# Side-chain replacements in a minibinder against an SRPBCC family protein

The target was an SRPBCC family protein from Cyanobacteriota.

Target sequence: MILNFSFKLLAEGGKLLCQFSLYKTYRVVTTVPVDIVWRKLINLADMSWHPLFSQTDLPKGLIPKPGLIFQVVTRLTPIPIRVFVENVKPRELLSIRLLAIPGIEQRITYQIESTLCGSYISYSITLRGWLSPFIWWLIKPYSIKVADELVNAAAKFIY

Starting binder sequence: SEIEEILEIVKKLAIRMKQLVEEDGDDFEVDPEEVLKNAREVLEKYPSQEFFNFLRILKKFFQ

The predicted pose of the binder on its target:
Amino acid sequence: MILNFSFKLLAEGGKLLCQFSLYKTYRVVTTVPVDIVWRKLINLADMSWHPLFSQTDLPKGLIPKPGLIFQVVTRLTPIPIRVFVENVKPRELLSIRLLAIPGIEQRITYQIESTLCGSYISYSITLRGWLSPFIWWLIKPYSIKVADELVNAAAKFIY
Amino acid sequence: SEIEEILEIVKKLAIRMKQLVEEDGDDFEVDPEEVLKNAREVLEKYPSQEFFNFLRILKKFFQ
């Protein structure tokens, strides 16, 4: 329900959405292999490791594909947010777009690269719209931790 | 009116947004009057109880 309104607001407020644009990237280097990080990342049914998201409505074991639409709940409010998987490149890229934030377009991107001793992970957030600075203020304390918490959770999977 | 109640929330949010951008050192400039003008245009064109309730929830976070 909130999702339908947000789509209309974004479509009709295109000029408003371009008013504020924020792009933030956080990177971490780890000894955890790419395959292990990737397997943890795409297990979207299990958000227990995630600093901001608490749960999703996805069944266990579902492999995300572009166009998959699902709901997440953040730790900030019980209101479900509709999101969709925008792009998946196995062991390299997962891109998700959040649909239910009025006045803002949000994209989350995880990039994984192989290194000689493990993996290099980039977590990127793009915010566009008139609410972008406020939404960033709300999520910044959590967003700065995401890449580290992903690596920590993936490392436990090895162990 | 309900729209004017919501616009007062937007005004407070816009002022807070300006402060937050300045504190973080982002090269992004917020004009609260421009934000309010744009918000009024959108809210009058697409009034929605869901969006109004979303903004009321956001108000809790700016204290």

All structures and binding outcomes were computed rather than measured.

## Design 1: D26E

The starting binder served as the first reference. Its loop residue D26, which formed a salt bridge with target K24, was lengthened to glutamate. The model predicted essentially unaltered binding. E26 made the same salt bridge, suggesting that either acid could reach the lysine. The replacement was not kept.

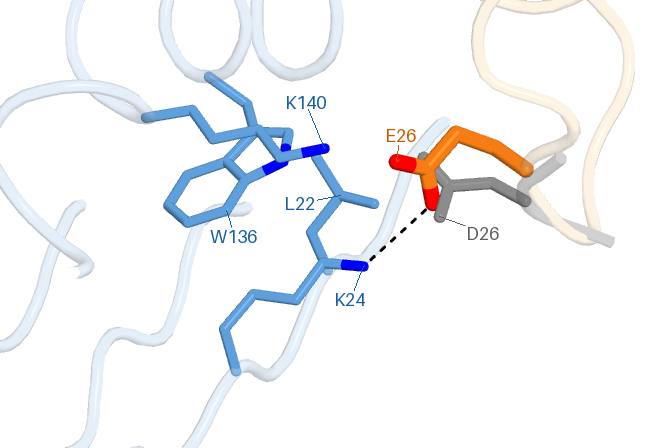
Binder D26E near target K24, W136 and K140, with the old side chain gray, the new one orange and target residues blue. The close-ups each come from a single predicted structure, whose polar contacts are dashed; the discussion ignores those that don't recur across predictions.

## Design 2: S48M

Methionine replaced binder S48, a loop residue that only grazed target F5. The variant was predicted to bind neither more strongly nor more weakly, so the reference stood. M48 lay against target F5 and L9, but this added hydrophobic contact brought no evident benefit.

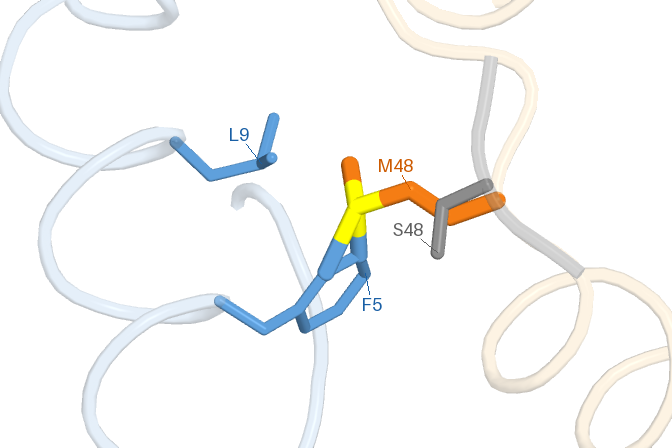
Binder S48M beside target F5 and L9.

## Design 3: M17F

Binder M17, in helix 1, rested against target L131, P133 and F134 and was changed to phenylalanine. Predicted binding weakened relative to the reference, and methionine stayed. The model could not place this variant reliably, so poor accommodation of the rigid ring was only a possible explanation.

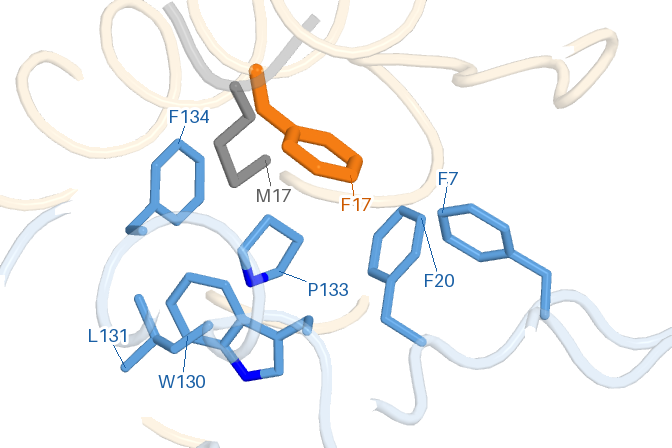
Binder M17F with target W130, L131, P133 and F134.

## Design 4: A39L

Binder A39, in helix 2, touched target W130 and was enlarged to leucine. Modelled binding stayed about the same, and alanine was retained. L39 still met W130. Binder L13, F28 and F54 gained contacts with target W130, S132 and L131, respectively, while binder V10 lost W130. The extra bulk seemed to redistribute packing without improving it.

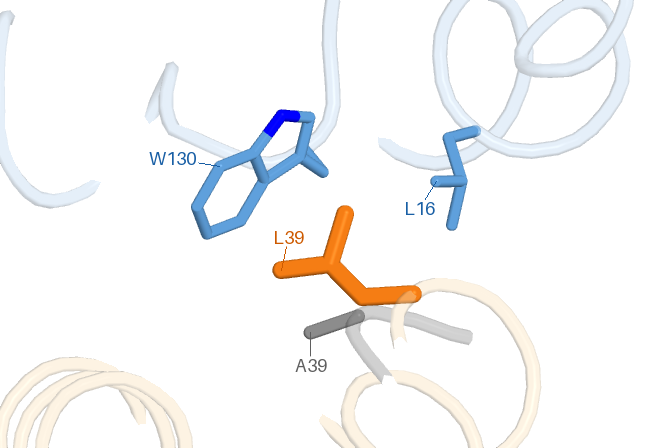
Binder A39L near target L16 and W130.

## Design 5: L13F

Phenylalanine replaced binder L13, which contacted target F134 from helix 1. The variant was the weaker predicted binder and was set aside. No dependable bound arrangement emerged. Aromatic rings often pack well together, but this site may have lacked room for another.

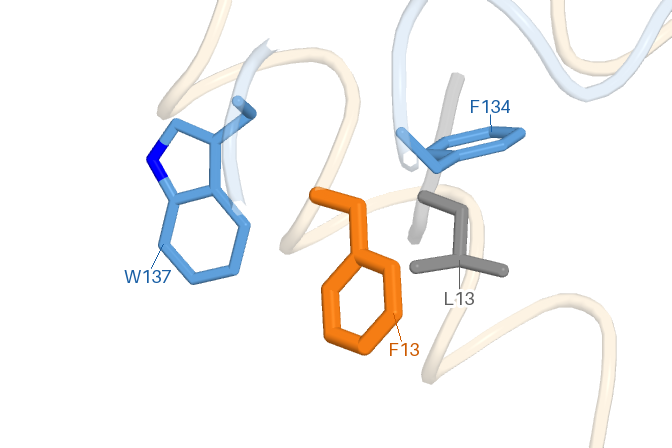
Binder L13F beside target F134 and W137.

## Design 6: V10Y

Binder V10, in helix 1, lay against target W130 and was replaced by tyrosine. The prediction was for weaker binding than the reference, which kept its valine. The variant's placement was too uncertain to assign contacts, although a large, polar-tipped ring plausibly fitted badly in a space suited to valine.

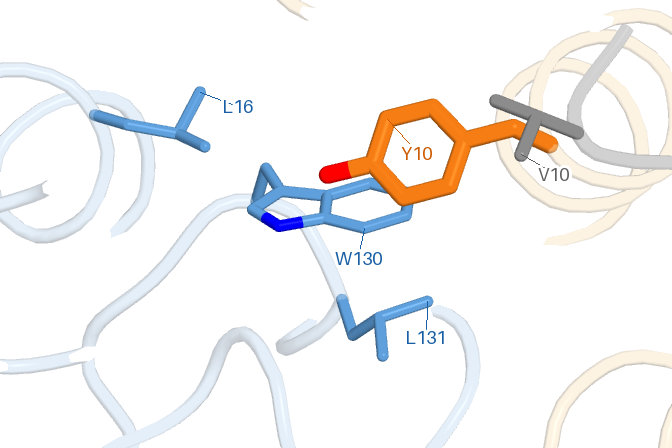
Binder V10Y, laid onto the earlier design's pose, with target L16, W130 and L131.

## Design 7: L13M

Binder L13, the helix 1 neighbor of target F134, was changed to methionine. The model predicted greatly improved binding, and this design became the reference.

M13 still touched F134, but the binder shifted. Binder M17 gained target W137 and lost L131, while binder V35 and N38 gained target F134 and W130, respectively. Binder F28 and V30 left target F20. The flexible, unbranched methionine may have let the helices settle more favorably against the target's aromatic side chains.

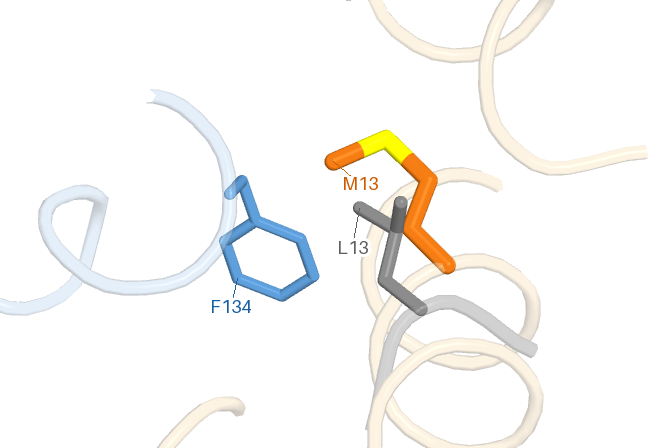
Binder L13M beside target F134.

## Design 8: D26E

In the L13M reference, binder loop residue D26 only brushed target W137 and K140. With glutamate in its place, predicted binding was neither stronger nor weaker, and aspartate stayed. E26 formed a salt bridge with target K140. Such pairs can yield little net benefit, because both charges give up favorable interactions with water.

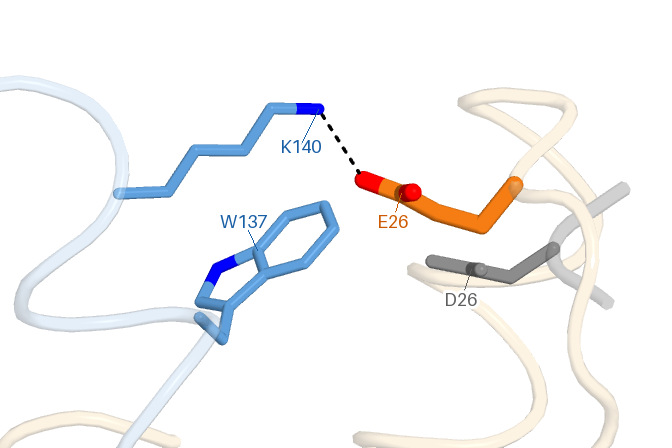
Binder D26E near target W137 and K140.

## Design 9: F51Y

Binder F51, in helix 3, contacted target P102 and L131 and was replaced by tyrosine. Computed binding was essentially unchanged, as was the choice of reference. Y51 leaned on target P102 and hydrogen-bonded to its backbone and to W130. Binder E34 also gained target F20, and binder Y46 gained packing and a hydrogen bond with target E12. These additions may only have offset the lost L131 contact and the cost of burying a hydroxyl.

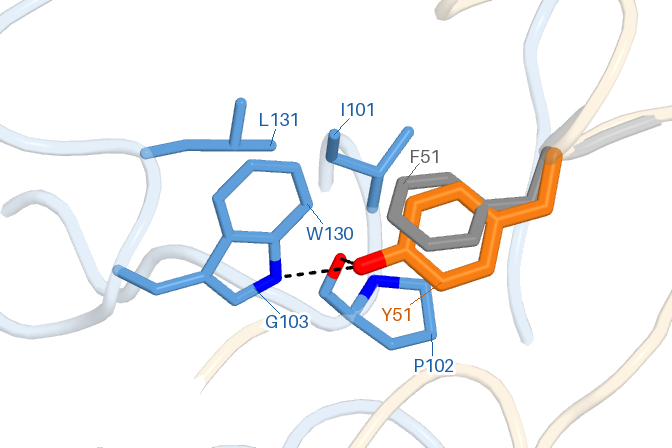
Binder F51Y, with the old binder laid onto the new pose, near target P102, W130 and L131.

## Design 10: F54Q

Glutamine replaced binder F54, a helix 3 residue resting on target I101. The model indicated severely impaired binding, so phenylalanine stayed. Q54 hydrogen-bonded to the backbone of target A100, and the binder moved. Some contacts formed elsewhere, but binder M17 lost target W137, and binder V35 lost target W130 and F134. The polar bond apparently could not substitute for the ring's hydrophobic packing.

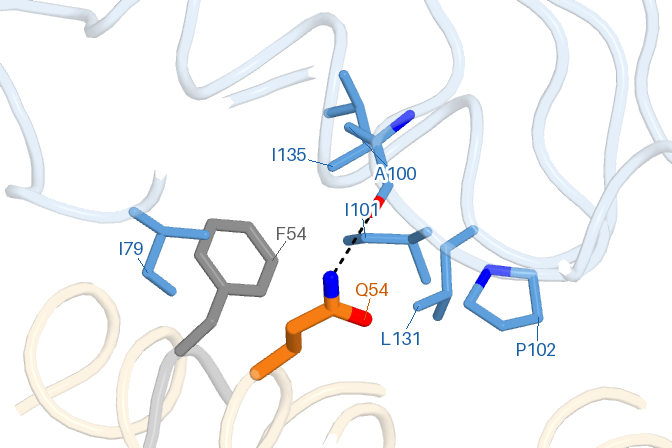
Binder F54Q among target I79, A100, I101 and P102.

## Design 11: F62Y

Binder F62, in the terminal loop, nestled against target F134, W137 and L138 and was changed to tyrosine. This variant was predicted to bind far more weakly and was dropped. Y62 held no consistent contact with the target, and binder V42 lost target P102. The hydroxyl probably found no suitable partner in this hydrophobic patch.

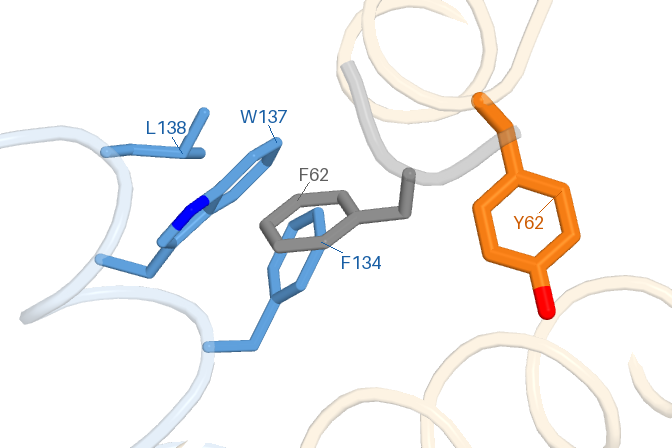
Binder F62Y with target F134, W137 and L138.

## Design 12: N38A

Binder N38, which touched target W130 from helix 2, was trimmed to alanine. Predicted binding was about level with the reference, and the replacement was not adopted. A38 still reached W130, suggesting that the amide contributed little.

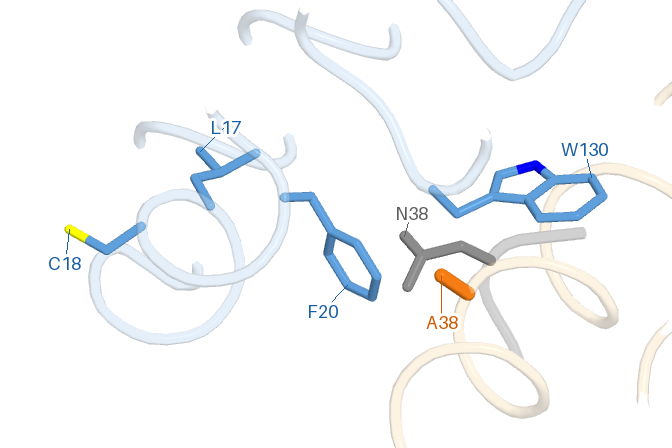
Binder N38A near target F20 and W130.

## Design 13: M17L

Leucine replaced binder M17, whose partners from helix 1 were now target P133, F134 and W137. Modelled binding improved, making L13M+M17L the reference. L17 kept the same partners, while binder A14 gained target F134 and binder V21 gained target W137. Leucine favors helices and has less flexibility to lose on binding, so it may have seated this helix more snugly.

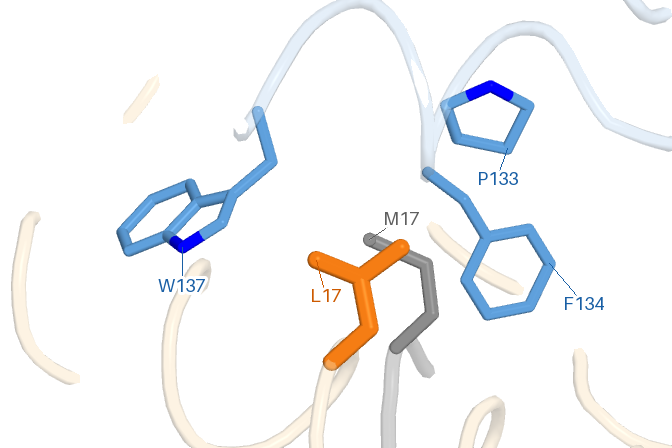
Binder M17L beside target P133, F134 and W137.

## Design 14: D24N

Binder D24, in helix 1, lay against target W137 and was changed to its neutral counterpart, asparagine. The variant was computed to bind about as well as the reference and was not carried forward. N24 preserved the contact, which therefore seemed not to depend on charge.

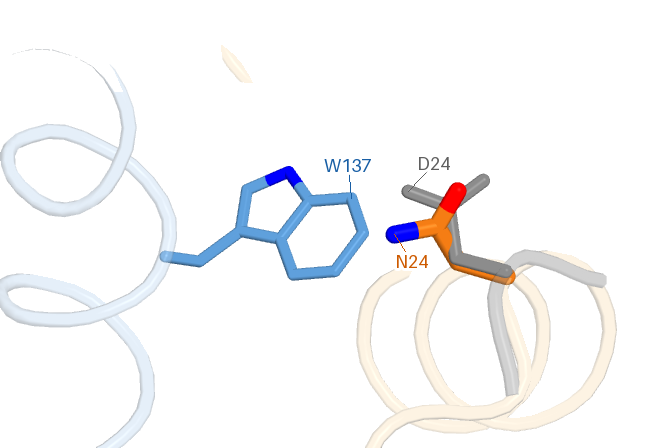
Binder D24N beside target W137.

## Design 15: V42D

Binder V42, in helix 2, made only glancing contact with target P102 and W130 and was replaced by aspartate. Predicted binding improved, and L13M+M17L+V42D became the reference.

D42 sat against target P102 and hydrogen-bonded to the G103 backbone and to W130, although binder F51 lost target L131. Backbone amides and tryptophan rings both carry NH donors, so the carboxylate probably satisfied polar groups that valine could not.

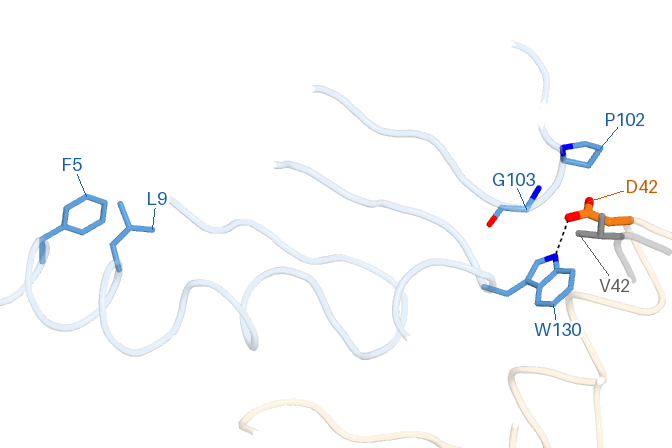
Binder V42D with target P102, G103 and W130.

## Design 16: M13H

Histidine replaced binder M13, which rested on target F134 from helix 1. The model predicted sharply impaired binding, and methionine was retained. H13 scarcely reached F134, and binder A14 lost its contact with that residue. A rigid, polar ring seemed unable to follow the surface as methionine had.

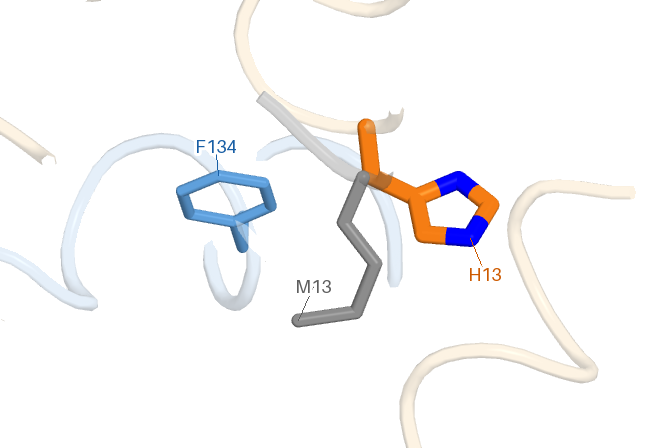
Binder M13H beside target F134.

## Design 17: L20W

Binder L20, in helix 1, contacted target W137 and was enlarged to tryptophan. The variant was neither stronger nor weaker in predicted binding, so the reference stood. W20 kept the W137 contact, and binder D26 gained a salt bridge with target K24. Leucine apparently already supplied the useful packing here.

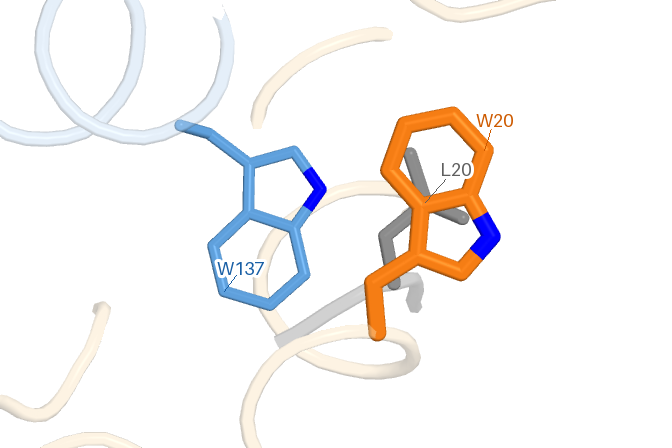
Binder L20W beside target W137.

## What the predictions favored

The best design overall was L13M+M17L+V42D. It had a confidently modelled interface and far better predicted binding than the starting binder.

Final binder sequence: SEIEEILEIVKKMAIRLKQLVEEDGDDFEVDPEEVLKNAREDLEKYPSQEFFNFLRILKKFFQ

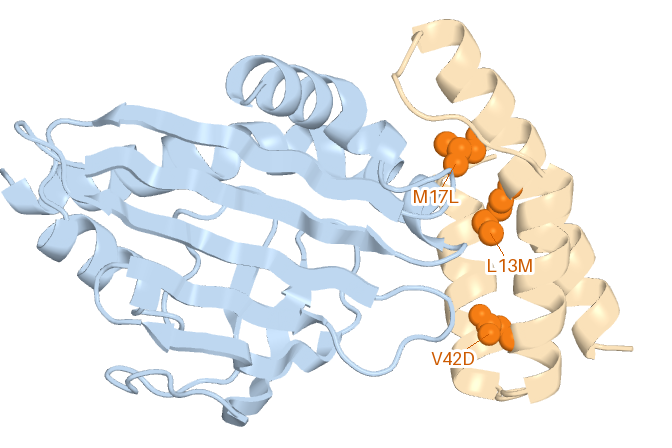
The final complex, with the target pale blue, the binder pale orange and the side chains that differ from the start as orange spheres.

The predictions favored a close hydrophobic fit around target W130, P133, F134 and W137. On binder helix 1, this meant flexible methionine at position 13, leucine at 17 and valine rather than tyrosine at 10. Leucine and methionine ranked in opposite orders at 13 and 17, so shape appeared to matter as well as hydrophobicity. Every ring tried at these three positions lowered predicted binding.

Elsewhere, the models favored phenylalanine at binder position 54, against target I101, and at 62, against target F134, W137 and L138. The more polar replacements tried there were very costly. Added polarity paid off at binder position 42, where aspartate could hydrogen-bond to target W130 and the G103 backbone.

The replacements tried at binder positions 20, 24, 26, 38, 39, 48 and 51 made little predicted difference, even when they added contacts. Overall, the predictions favored fitting aliphatic side chains to the target's aromatic surface and placing aspartate at 42, while avoiding rings at 10, 13 and 17 and polar groups at 54 and 62.